# Shaping an antibody against a Hyphomicrobiales RNA-binding protein

The surface this antibody covered was a patchwork of strands, loops and short helical stretches, with charged side chains lying next to hydrophobic ones. It belongs to an RNA-binding protein from Hyphomicrobiales, and the sequence used may be just one domain of it. Every structure and outcome here was computed, and no affinity was measured.

The target sequence: MARQRERTDPPEPASPARQRIDLFIWHARFLRSRSAAADLVRKGHVRVNALRVTQPGHSLKTGDVLTLALPGRTWIVRVEAFSERRGPAEAGLALYTRLDAAMDATSA

The starting antibody Fv: VH: QVQLQQPGAELVKPGASVKVSCKASGYTSSSAAFYWVKQRPGQGLEWIGRIATIFGVTNYNQKFKGKATLTVDKSSSTAYMQLSSLTSEDSAVYYCAIQLDPDSSYVEYWGQGTSVTVSS VL: DIVMTQSQKFMSTSVGDRVSVTCKASQNVLNALAWYQQKPGQSPKALIYSASNRASGVPDRFTGSGSGTDFTLTISNVQSEDLAEYFCQQLFSITGTFGAGTKLELK

Predicted starting complex, target first:
């Protein structure tokens, strides 16, 4: 309790420079819980810049390209930003850009 | 229907700054990102930067860092680009454009462009 | 930055011809490639997204193909209204860069 918190400007929504991959997957709303996101990573279903990653604490940066082998289909996304918390659905959509959507459009 | 409205022209003096607006309508998503693009006469398109509306997160082309500053007013759905320390090389048409769907890798809707003229 | 190269700056053609505009990326961009048409005095219009998908309202004569580093916009049965400049853009990286453009002119 000894750390002072000034009651000045409310924090701008900070976009951290980096974030754990399990937090990002959860904040971006690819999965409903952080534990599910961590499990996806531990099971080897995630690649970062084409390299398989199994550590849920792997540190992402903006511009990283993720391959997510999710139930039903694979997603390839570029990290656009990080949020301090899991926000509403629209906030999650702002965290990434999907790079492979046309491959799915052709299968529809 | 999504529409992006920009002022048609801005006349400014060398060394000054200009702030170009881009008012978006016809969408309800807060996940949108605004893109800014420069086009000098007879030349191609240069990406300037991107701003995500919900967080105000910006990404700039390194060439434009220090030249362009992107902001967004979410309440009015208006994006702004400020160009500083203007020179004749900044005379161009500037487009705003918007990506609404993170599942689509392209910039869907374009404003009509703002012609910025830097002259003494 | 990913450099997008459109090797031909100008192409001359006639109505009814088939033309191909090429675009080469300096690294693999998957299929994160868009094509835009810009007519004189107008803003760019999206033609193709994700390398091969036509944007809404784009005629069937416009076809996008390729992936990775080599991309092609093909216009079959060129019409007089296709006189325009064509740009590719990669959207793989945050710095979504454009090609320098290819201006299509009718003979």
């Amino acid at each position: 309790m000894a750390r002072q918190r000034e009651r000045t400007d409310p924090p701008e929504p900070a976009s951290p420079a980096r974030q754990r991959i399990d937090l990002f997957i959860w904040h971006a709303r690819f999965l409903r819980s952080r534990s599910a996101a961590a499990d996806l990573v531990r099971k080897g279903h995630v690649r970062v810049n084409a390299l398989r990653v199994t550590q849920p604490g792997h540190s992402l940066k903006t511009g990283d390209v993720l391959t997510l082998a999710l139930p039903g289909r694979t997603w390839i996304v570029r990290v656009e930003a990080f949020s301090e918390r899991r926000g509403p659905a629209e906030a999650g959509l702002a965290l990434y850009t999907r790079l492979d959507a046309a491959m799915d459009a052709t299968s529809a | 229907q999504v529409q992006l409205q920009q002022p048609g022209a801005e006349l400014v003096k060398p060394g000054a700054s200009v702030k170009v607006s881009c008012k978006a309508s016809g969408y309800t998503s807060s996940s949108a990102a605004f893109y800014w693009v420069k086009q000098r006469p007879g030349q191609g398109l240069e990406w300037i930067g991107r701003i995500a509306t919900i967080f105000g997160v910006t990404n700039y082309n390194q060439k434009f860092k220090g030249k362009a500053t992107l902001t967004v007013d979410k309440s009015s759905s208006t994006a702004y680009m400020q160009l500083s320390s203007l020179t004749s090389e900044d005379s161009a048409v500037y487009y705003c454009a918007i990506q609404l769907d993170p599942d689509s890798s392209y910039v869907e809707y374009w404003g009509q462009g703002t012609s910025v003229t830097v002259s003494s | 930055d990913i450099v997008m190269t459109q090797s031909q700056k100008f192409m001359s053609t006639s109505v009814g011809d088939r033309v191909s505009v090429t675009c080469k990326a300096s690294q693999n961009v998957l299929n994160a490639l868009a094509w835009y048409q810009q007519k004189p005095g107008q803003s760019p219009k999206a033609l193709i997204y994700s390398a091969s998908n036509r944007a809404s309202g784009v005629p069937d004569r416009f076809t996008g193909s390729g992936s990775g580093t080599d991309f092609t916009l093909t216009i079959s049965n060129v019409q007089s209204e296709d006189l325009a400049e064509y740009f590719c853009q990669q959207l793989f990286s945050i710095t979504g860069t454009f090609g320098a453009g290819t201006k299509l002119e009718l003979k």

Numbering runs sequentially along each chain. Antibody residues are marked heavy or light, and all others belong to the target.

In the starting model, heavy Arg50 formed a salt bridge with Glu80, and the heavy loops spread over Ala81, Ser83, Glu90, Ala91, Leu93 and Leu95, with hydrogen bonds to the Arg98 backbone. The light loops covered Thr62, Gly63, Val65, Ile76, Arg78 and Leu99. In each round, a script made one or more swaps in the incumbent, the best design up to then, and the two were compared.

Round 1. With heavy Q99L in CDR-H3, predicted binding was unchanged. The glutamine had only grazed Thr97, and the leucine found no lasting partner. The position seemed too peripheral for a change from polar to hydrophobic to matter.

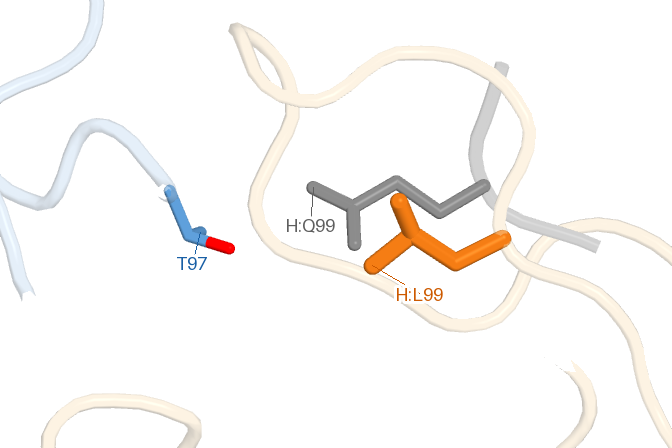
Heavy Q99L beside Thr97, with the old side chain gray, the new one orange and target residues blue. Only one of the repeated predictions is pictured each time, with dashes for its possible hydrogen bonds; some don't hold up in repeat predictions, and the text doesn't count them.

Round 2. Heavy S30G (CDR-H1), light N31D (CDR-L1) and light S50D (CDR-L2) were together predicted to impair binding severely. Heavy Ser30 had rested on Glu90, light Asn31 had brushed Leu99, Asp100 and Ala102, and light Ser50 had skimmed Ala102. The variant could not be placed reliably on the target. New negative charges near Asp100 may have been repelled, though the glycine could also have contributed.

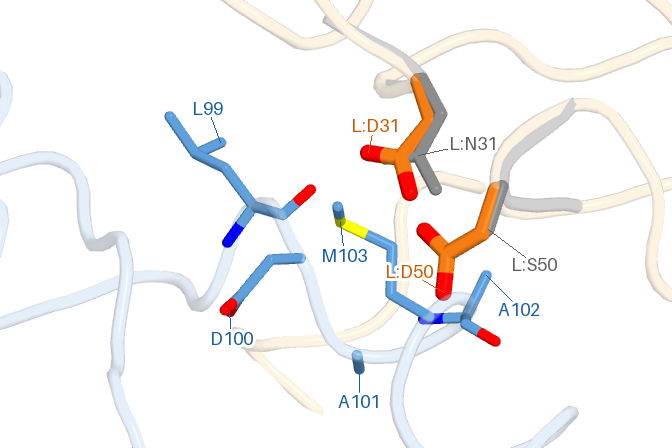
Light N31D and S50D, laid onto the earlier pose, beside Leu99, Asp100 and Ala102.

Round 3. Light L91V and S93T, both in CDR-L3, left predicted affinity about level. Both positions hydrogen-bonded to Arg78 through their backbones before and after, which probably explains why these conservative swaps were tolerated. Heavy Ser105 lost its bond to the Arg98 backbone at no evident cost.

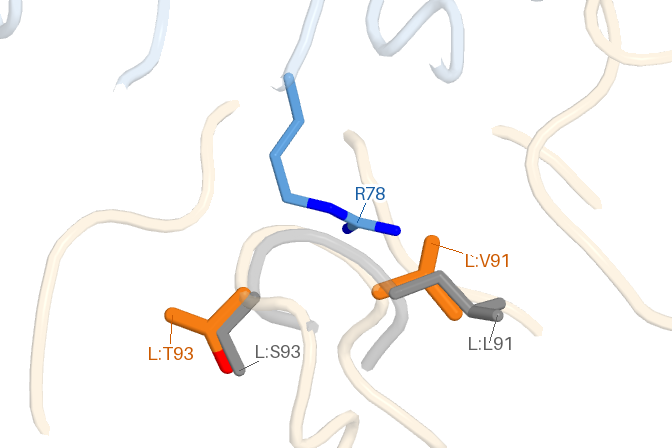
Light L91V and S93T with Arg78.

Round 4. Heavy S31L (CDR-H1), heavy P102L (CDR-H3) and light N31G made no appreciable difference to predicted binding. Heavy position 31 moved from Leu93 to Glu90. Heavy Leu102 met Ala94, giving up the proline's contact with Leu93 and its backbone bond to Arg98. Light Gly31 only grazed Ala102, and heavy Arg50 no longer lay snugly against Glu80. Gains and losses may have cancelled.

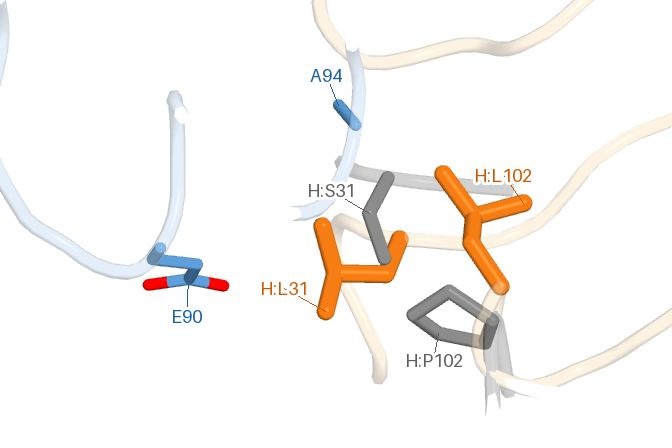
Heavy P102L and S31L near Glu90 and Ala94, with the old binder laid onto the new pose.

Round 5. A variant with heavy T28V and S31F (CDR-H1) and light F92I (CDR-L3) was expected to bind about as well as the incumbent. Heavy position 28 stayed clear of the target, while heavy Phe31 added Glu90 and Ala94 to the serine's contact with Leu93. Light Ile92 kept Val65 but lost Leu99 and the backbone bond to Arg78, and heavy Ser105 let go of Arg98. The new aromatic contact may have offset those losses.

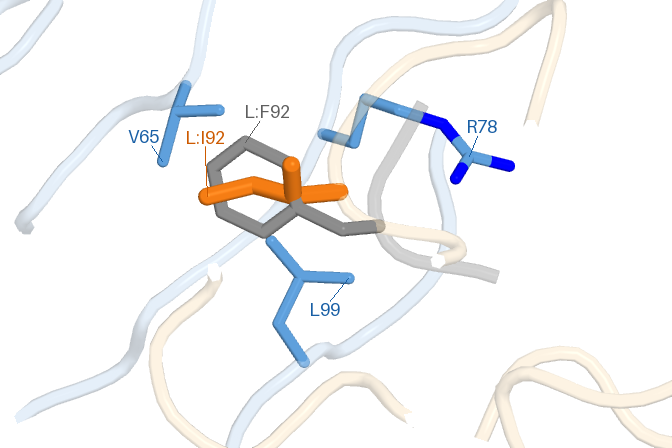
Light F92I with Val65, Arg78 and Leu99.

Round 6. Predicted binding was again unchanged with heavy S30R and light N31Y. Heavy Arg30 turned a simple contact with Glu90 into a salt bridge, and light Tyr31 reached Met103, which the asparagine had not. Light Ile94, however, left Thr62. Exposed salt bridges often add little because water competes for both charges, and that may have applied here.

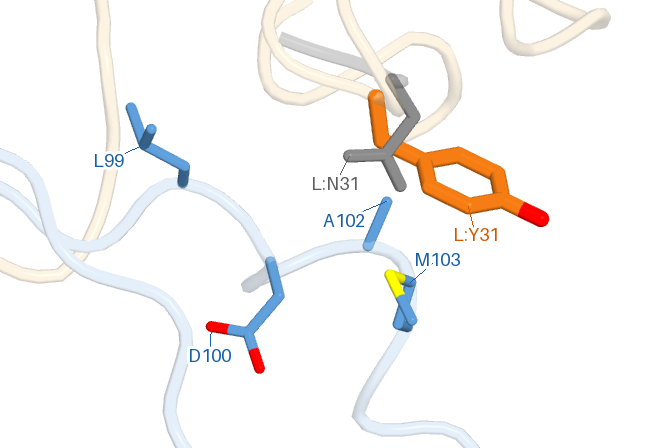
Light N31Y with Leu99, Asp100, Ala102 and Met103.

Round 7. Heavy P102L and D103N, neighbors in CDR-H3, were predicted to improve binding, and this design became the incumbent. Heavy Leu102 traded the proline's contacts with Leu93 and Arg98 for a backbone hydrogen bond to Thr97. Heavy Asn103 stayed loosely near Tyr96, Arg98 and Ala101, much like the aspartate, while heavy Ser105 lost its bond to Arg98. Removing a rigid proline and a charge may have let the loop settle better. Neither swap can be credited alone, and P102L had brought no net gain with different partners in round 4.

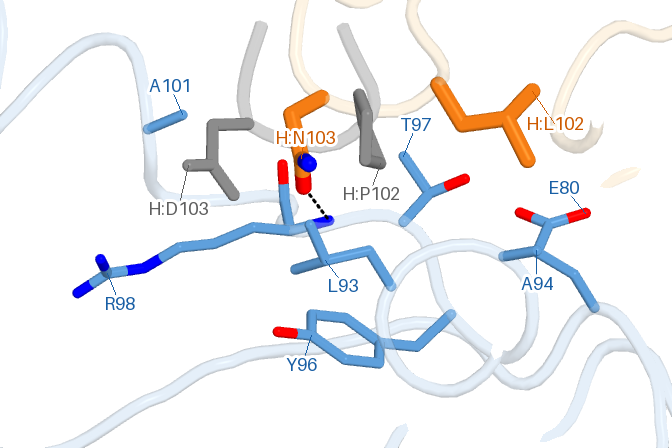
Heavy P102L and D103N with Leu93, Tyr96, Thr97, Arg98 and Ala101.

Round 8. Heavy F55Y in CDR-H2 left predicted affinity essentially where it was. The ring moved from Ser83 to Ala91, and heavy Asn59 gained a hydrogen bond to the Glu80 backbone. The added hydroxyl was accommodated without any apparent net benefit.

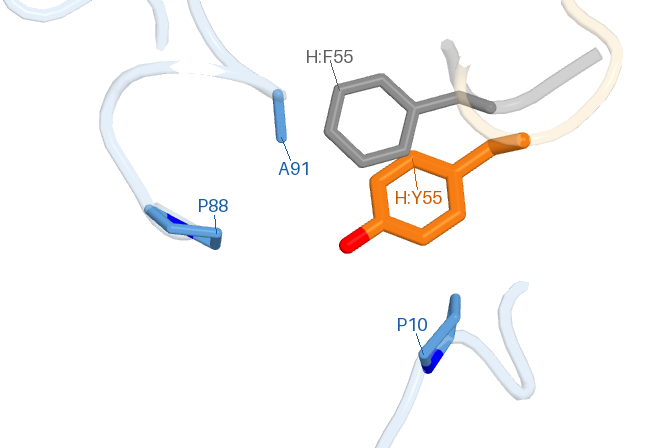
Heavy F55Y near Pro10, Pro88 and Ala91, with the old binder laid onto the new pose.

Round 9. Heavy L102M was expected to neither enhance nor reduce affinity. Methionine kept the backbone hydrogen bond to Thr97. A similarly sized hydrophobic side chain would have had little reason to disturb that main-chain interaction.

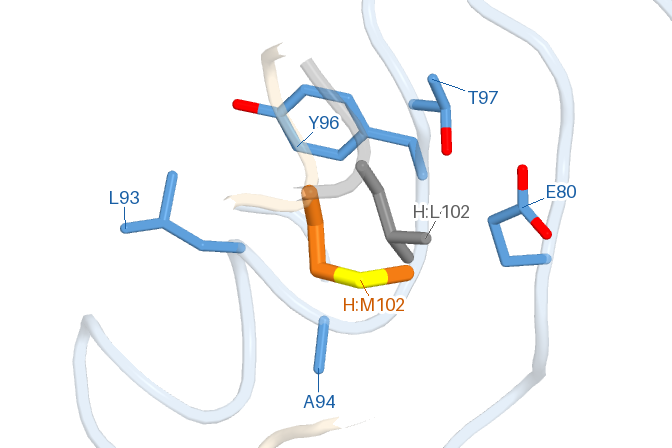
Heavy L102M with Glu80, Leu93, Ala94, Tyr96 and Thr97.

Round 10. Predicted affinity was lower with heavy F55L and light I94D (CDR-L3). Heavy Leu55 only skimmed Ala91, whereas the phenylalanine had leaned on Ser83. Light Asp94 lost the isoleucine's hold on Gly63 and Arg78 and made no lasting salt bridge with that arginine. The antibody also shifted on the target. Both swaps removed hydrophobic surface, so either could have been responsible.

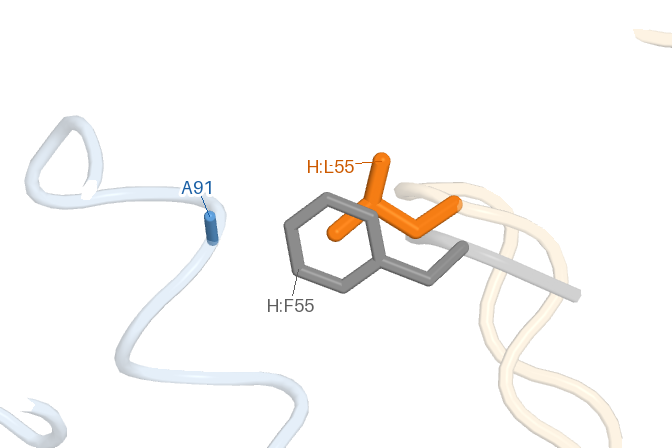
Heavy F55L near Ala91, with the old binder laid onto the new pose.

Round 11. Light F92E, on its own, was predicted to impair binding drastically. The phenylalanine had covered Val65 and Leu99 while its backbone bonded to Arg78. With glutamate, no trustworthy model of the complex emerged. A carboxylate is costly to bury against hydrophobic residues, and the nearby arginine apparently could not compensate.

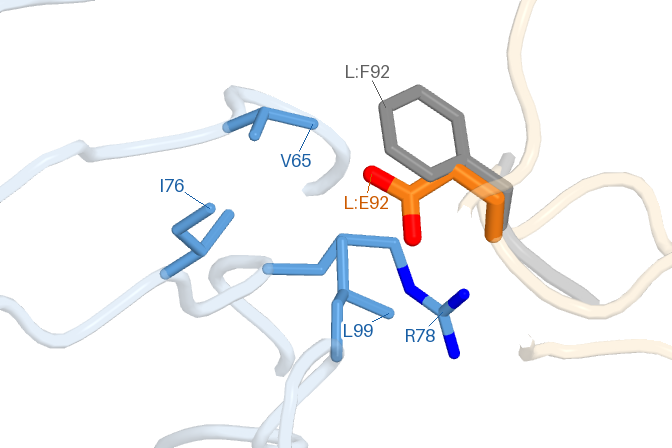
Light F92E, laid onto the earlier pose, with Val65, Ile76, Arg78 and Leu99.

Round 12. The design with heavy S31T and light F92S was expected to be a weaker binder. Heavy Thr31 reached Leu93, although the serine had no lasting contact in this incumbent. Light Ser92 preserved the backbone bond to Arg78 but left Val65 and Leu99. Uncovering those hydrophobic residues was the likelier cause, suggesting that the backbone bond alone was not enough.

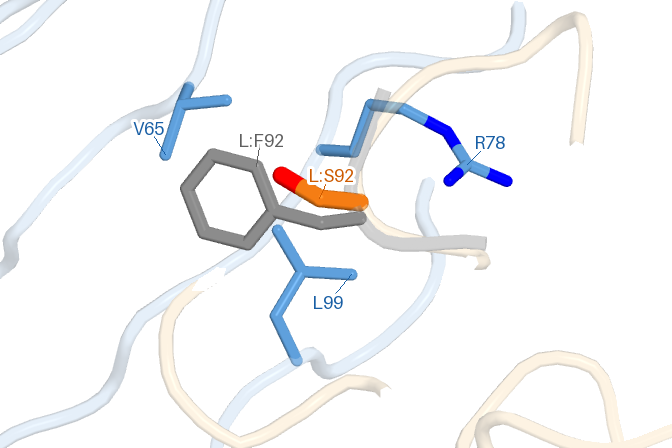
Light F92S with Val65, Arg78 and Leu99.

Round 13. With heavy S30Y and N103F, predicted binding was sharply reduced. Heavy Ser30 had been just within reach of Glu90 and Ala94, and heavy Asn103 of Tyr96, Arg98 and Ala101. The variant had no dependable binding mode. One of the rings may not have fitted, but the contacts could not establish the cause.

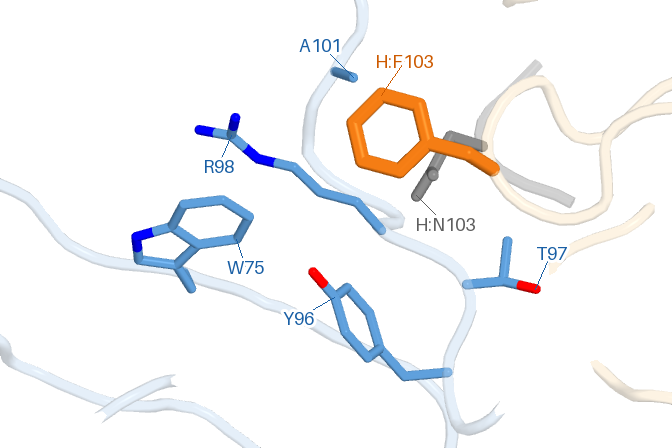
Heavy N103F with Trp75, Tyr96, Thr97, Arg98 and Ala101.

Round 14. Heavy S105F in CDR-H3 was expected to enhance affinity greatly, making it the new incumbent. The serine had only brushed Thr97 and Arg98, whereas the phenylalanine lay against Thr97 and Leu99. The antibody repositioned, and light Leu30 gained contact with Asp100. This lone swap probably worked by covering underused hydrophobic surface, with both chains now gathered around Leu99. In the new arrangement, heavy Leu102 lay against Glu80, heavy Phe55 met Ala81, and heavy Asn59 hydrogen-bonded to Thr62.

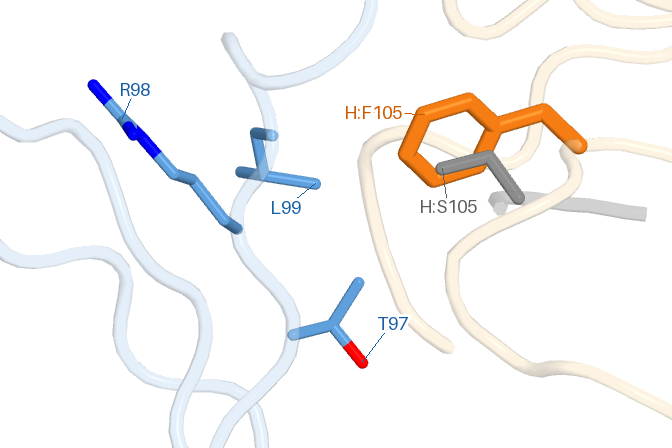
Heavy S105F with Thr97, Arg98 and Leu99.

Round 15. Predicted affinity was far lower with heavy L102T and light F92Q. Heavy Thr102 touched Thr97 instead of Glu80. Light Gln92 retained Leu99 and the backbone bond to Arg78 but lost Val65. Light Ile94 gained Thr62, while light Leu30 left Asp100. The result fitted a preference for hydrophobic side chains at light position 92, though the heavy swap may have shared the blame.

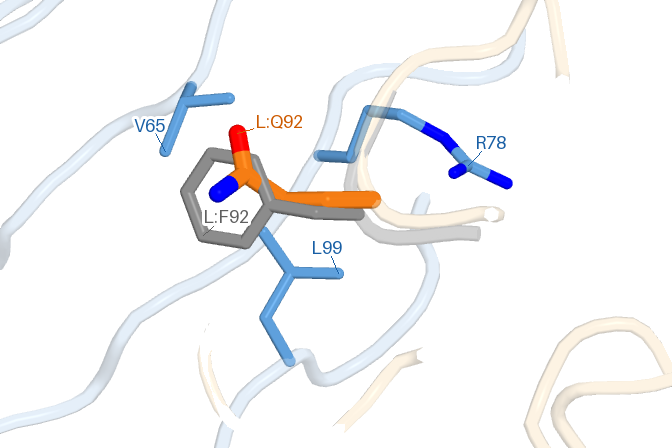
Light F92Q with Val65, Arg78 and Leu99.

Round 16. Heavy N59W (CDR-H2), heavy L102I and light L30Y (CDR-L1) gave a design expected to be a much weaker binder. Heavy Trp59 kept a hydrogen bond to Thr62 and pressed against Thr62 and Gly63, while heavy Ile102 stayed on Glu80. Light Tyr30 abandoned Ile76, Leu99 and Asp100 for Ala102 and Met103. As the antibody shifted, light Phe92 lost Val65, heavy Phe55 moved from Ala81 to Ser83, and heavy Ser30 and Ile54 picked up Glu90 and Ala94, respectively. These gains seemingly could not make up for loosening the light chain's hydrophobic grip.

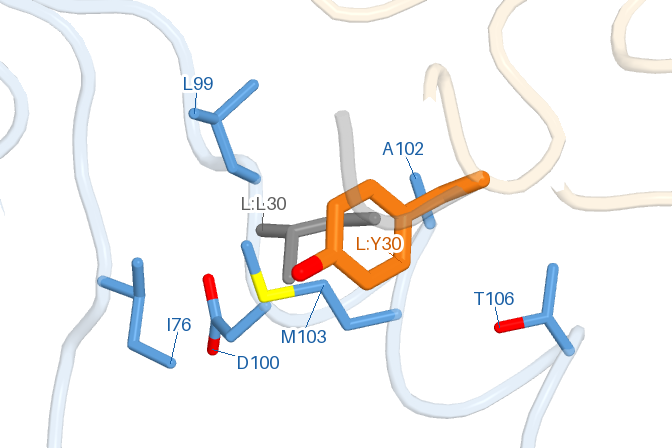
Light L30Y with Ile76, Leu99, Asp100, Ala102 and Met103.

Round 17. Predicted binding was improved by heavy F55Y, light N31S and light G96S (CDR-L3), and all were kept. Heavy Tyr55 held on to Ala81 and added Ser15. Light Ser31 only grazed Ala102, losing the asparagine's faint contact with Leu99. Light position 96 stayed off the target, and light Ile94 gained Thr62. F55Y had been neutral in round 8, so it may have suited the newer orientation better, or the light swaps may have helped indirectly.

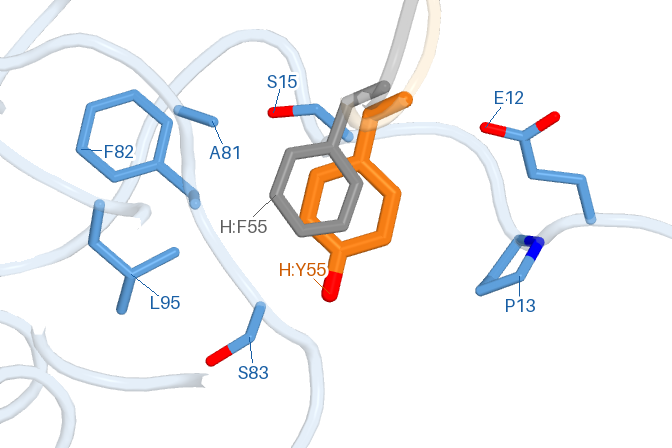
Heavy F55Y with Glu12, Pro13, Ser15, Ala81 and Ser83.

That design was the best overall, with a confidently modelled interface and predicted binding far stronger than at the start. It carried heavy F55Y, P102L, D103N and S105F, along with light N31S and G96S.

The final sequence: VH: QVQLQQPGAELVKPGASVKVSCKASGYTSSSAAFYWVKQRPGQGLEWIGRIATIYGVTNYNQKFKGKATLTVDKSSSTAYMQLSSLTSEDSAVYYCAIQLDLNSFYVEYWGQGTSVTVSS VL: DIVMTQSQKFMSTSVGDRVSVTCKASQNVLSALAWYQQKPGQSPKALIYSASNRASGVPDRFTGSGSGTDFTLTISNVQSEDLAEYFCQQLFSITSTFGAGTKLELK

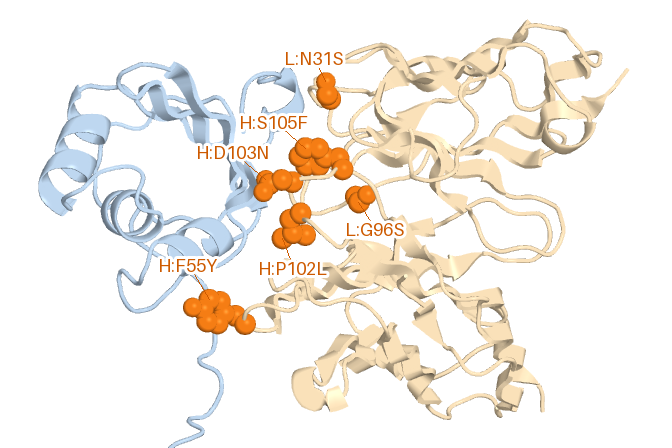
The whole final complex, with the target pale blue, the binder pale orange and side chains that differ from the start as orange spheres.

Above all, the predictions favor hydrophobic cover for the target's Val65, Ile76, Thr97 and Leu99. Phenylalanine at heavy 105 was the clearest gain, and it shared Leu99 with light Leu30 and Phe92. Light 92 appears to need a large hydrophobic side chain: isoleucine was tolerated alongside other swaps, but every variant with a polar or charged residue there fared worse.

Around that patch, the models favor keeping the CDR-L3 backbone bonded to Arg78, hydrophobic light Ile94 against Thr62, Gly63 and Arg78, and an aromatic at heavy 55 by Ala81. Heavy 102 suited leucine, or methionine in the earlier orientation. The final polar links joined heavy Arg50 to Glu80 (despite the like charge of Arg78 nearby), heavy Asn59 to Thr62, heavy Asn103 to the Arg98 backbone, and heavy framework Lys74 to Glu12.

The firmest thing to avoid is a negative charge at light 92. Combined swaps also cast doubt on acidic residues at light 31, 50 and 94, and on bulky rings at light 30 and heavy 30, 59 and 103. Extra contacts near Glu90 brought no net predicted gain, so the predictions favor securing the patch around Leu99 first.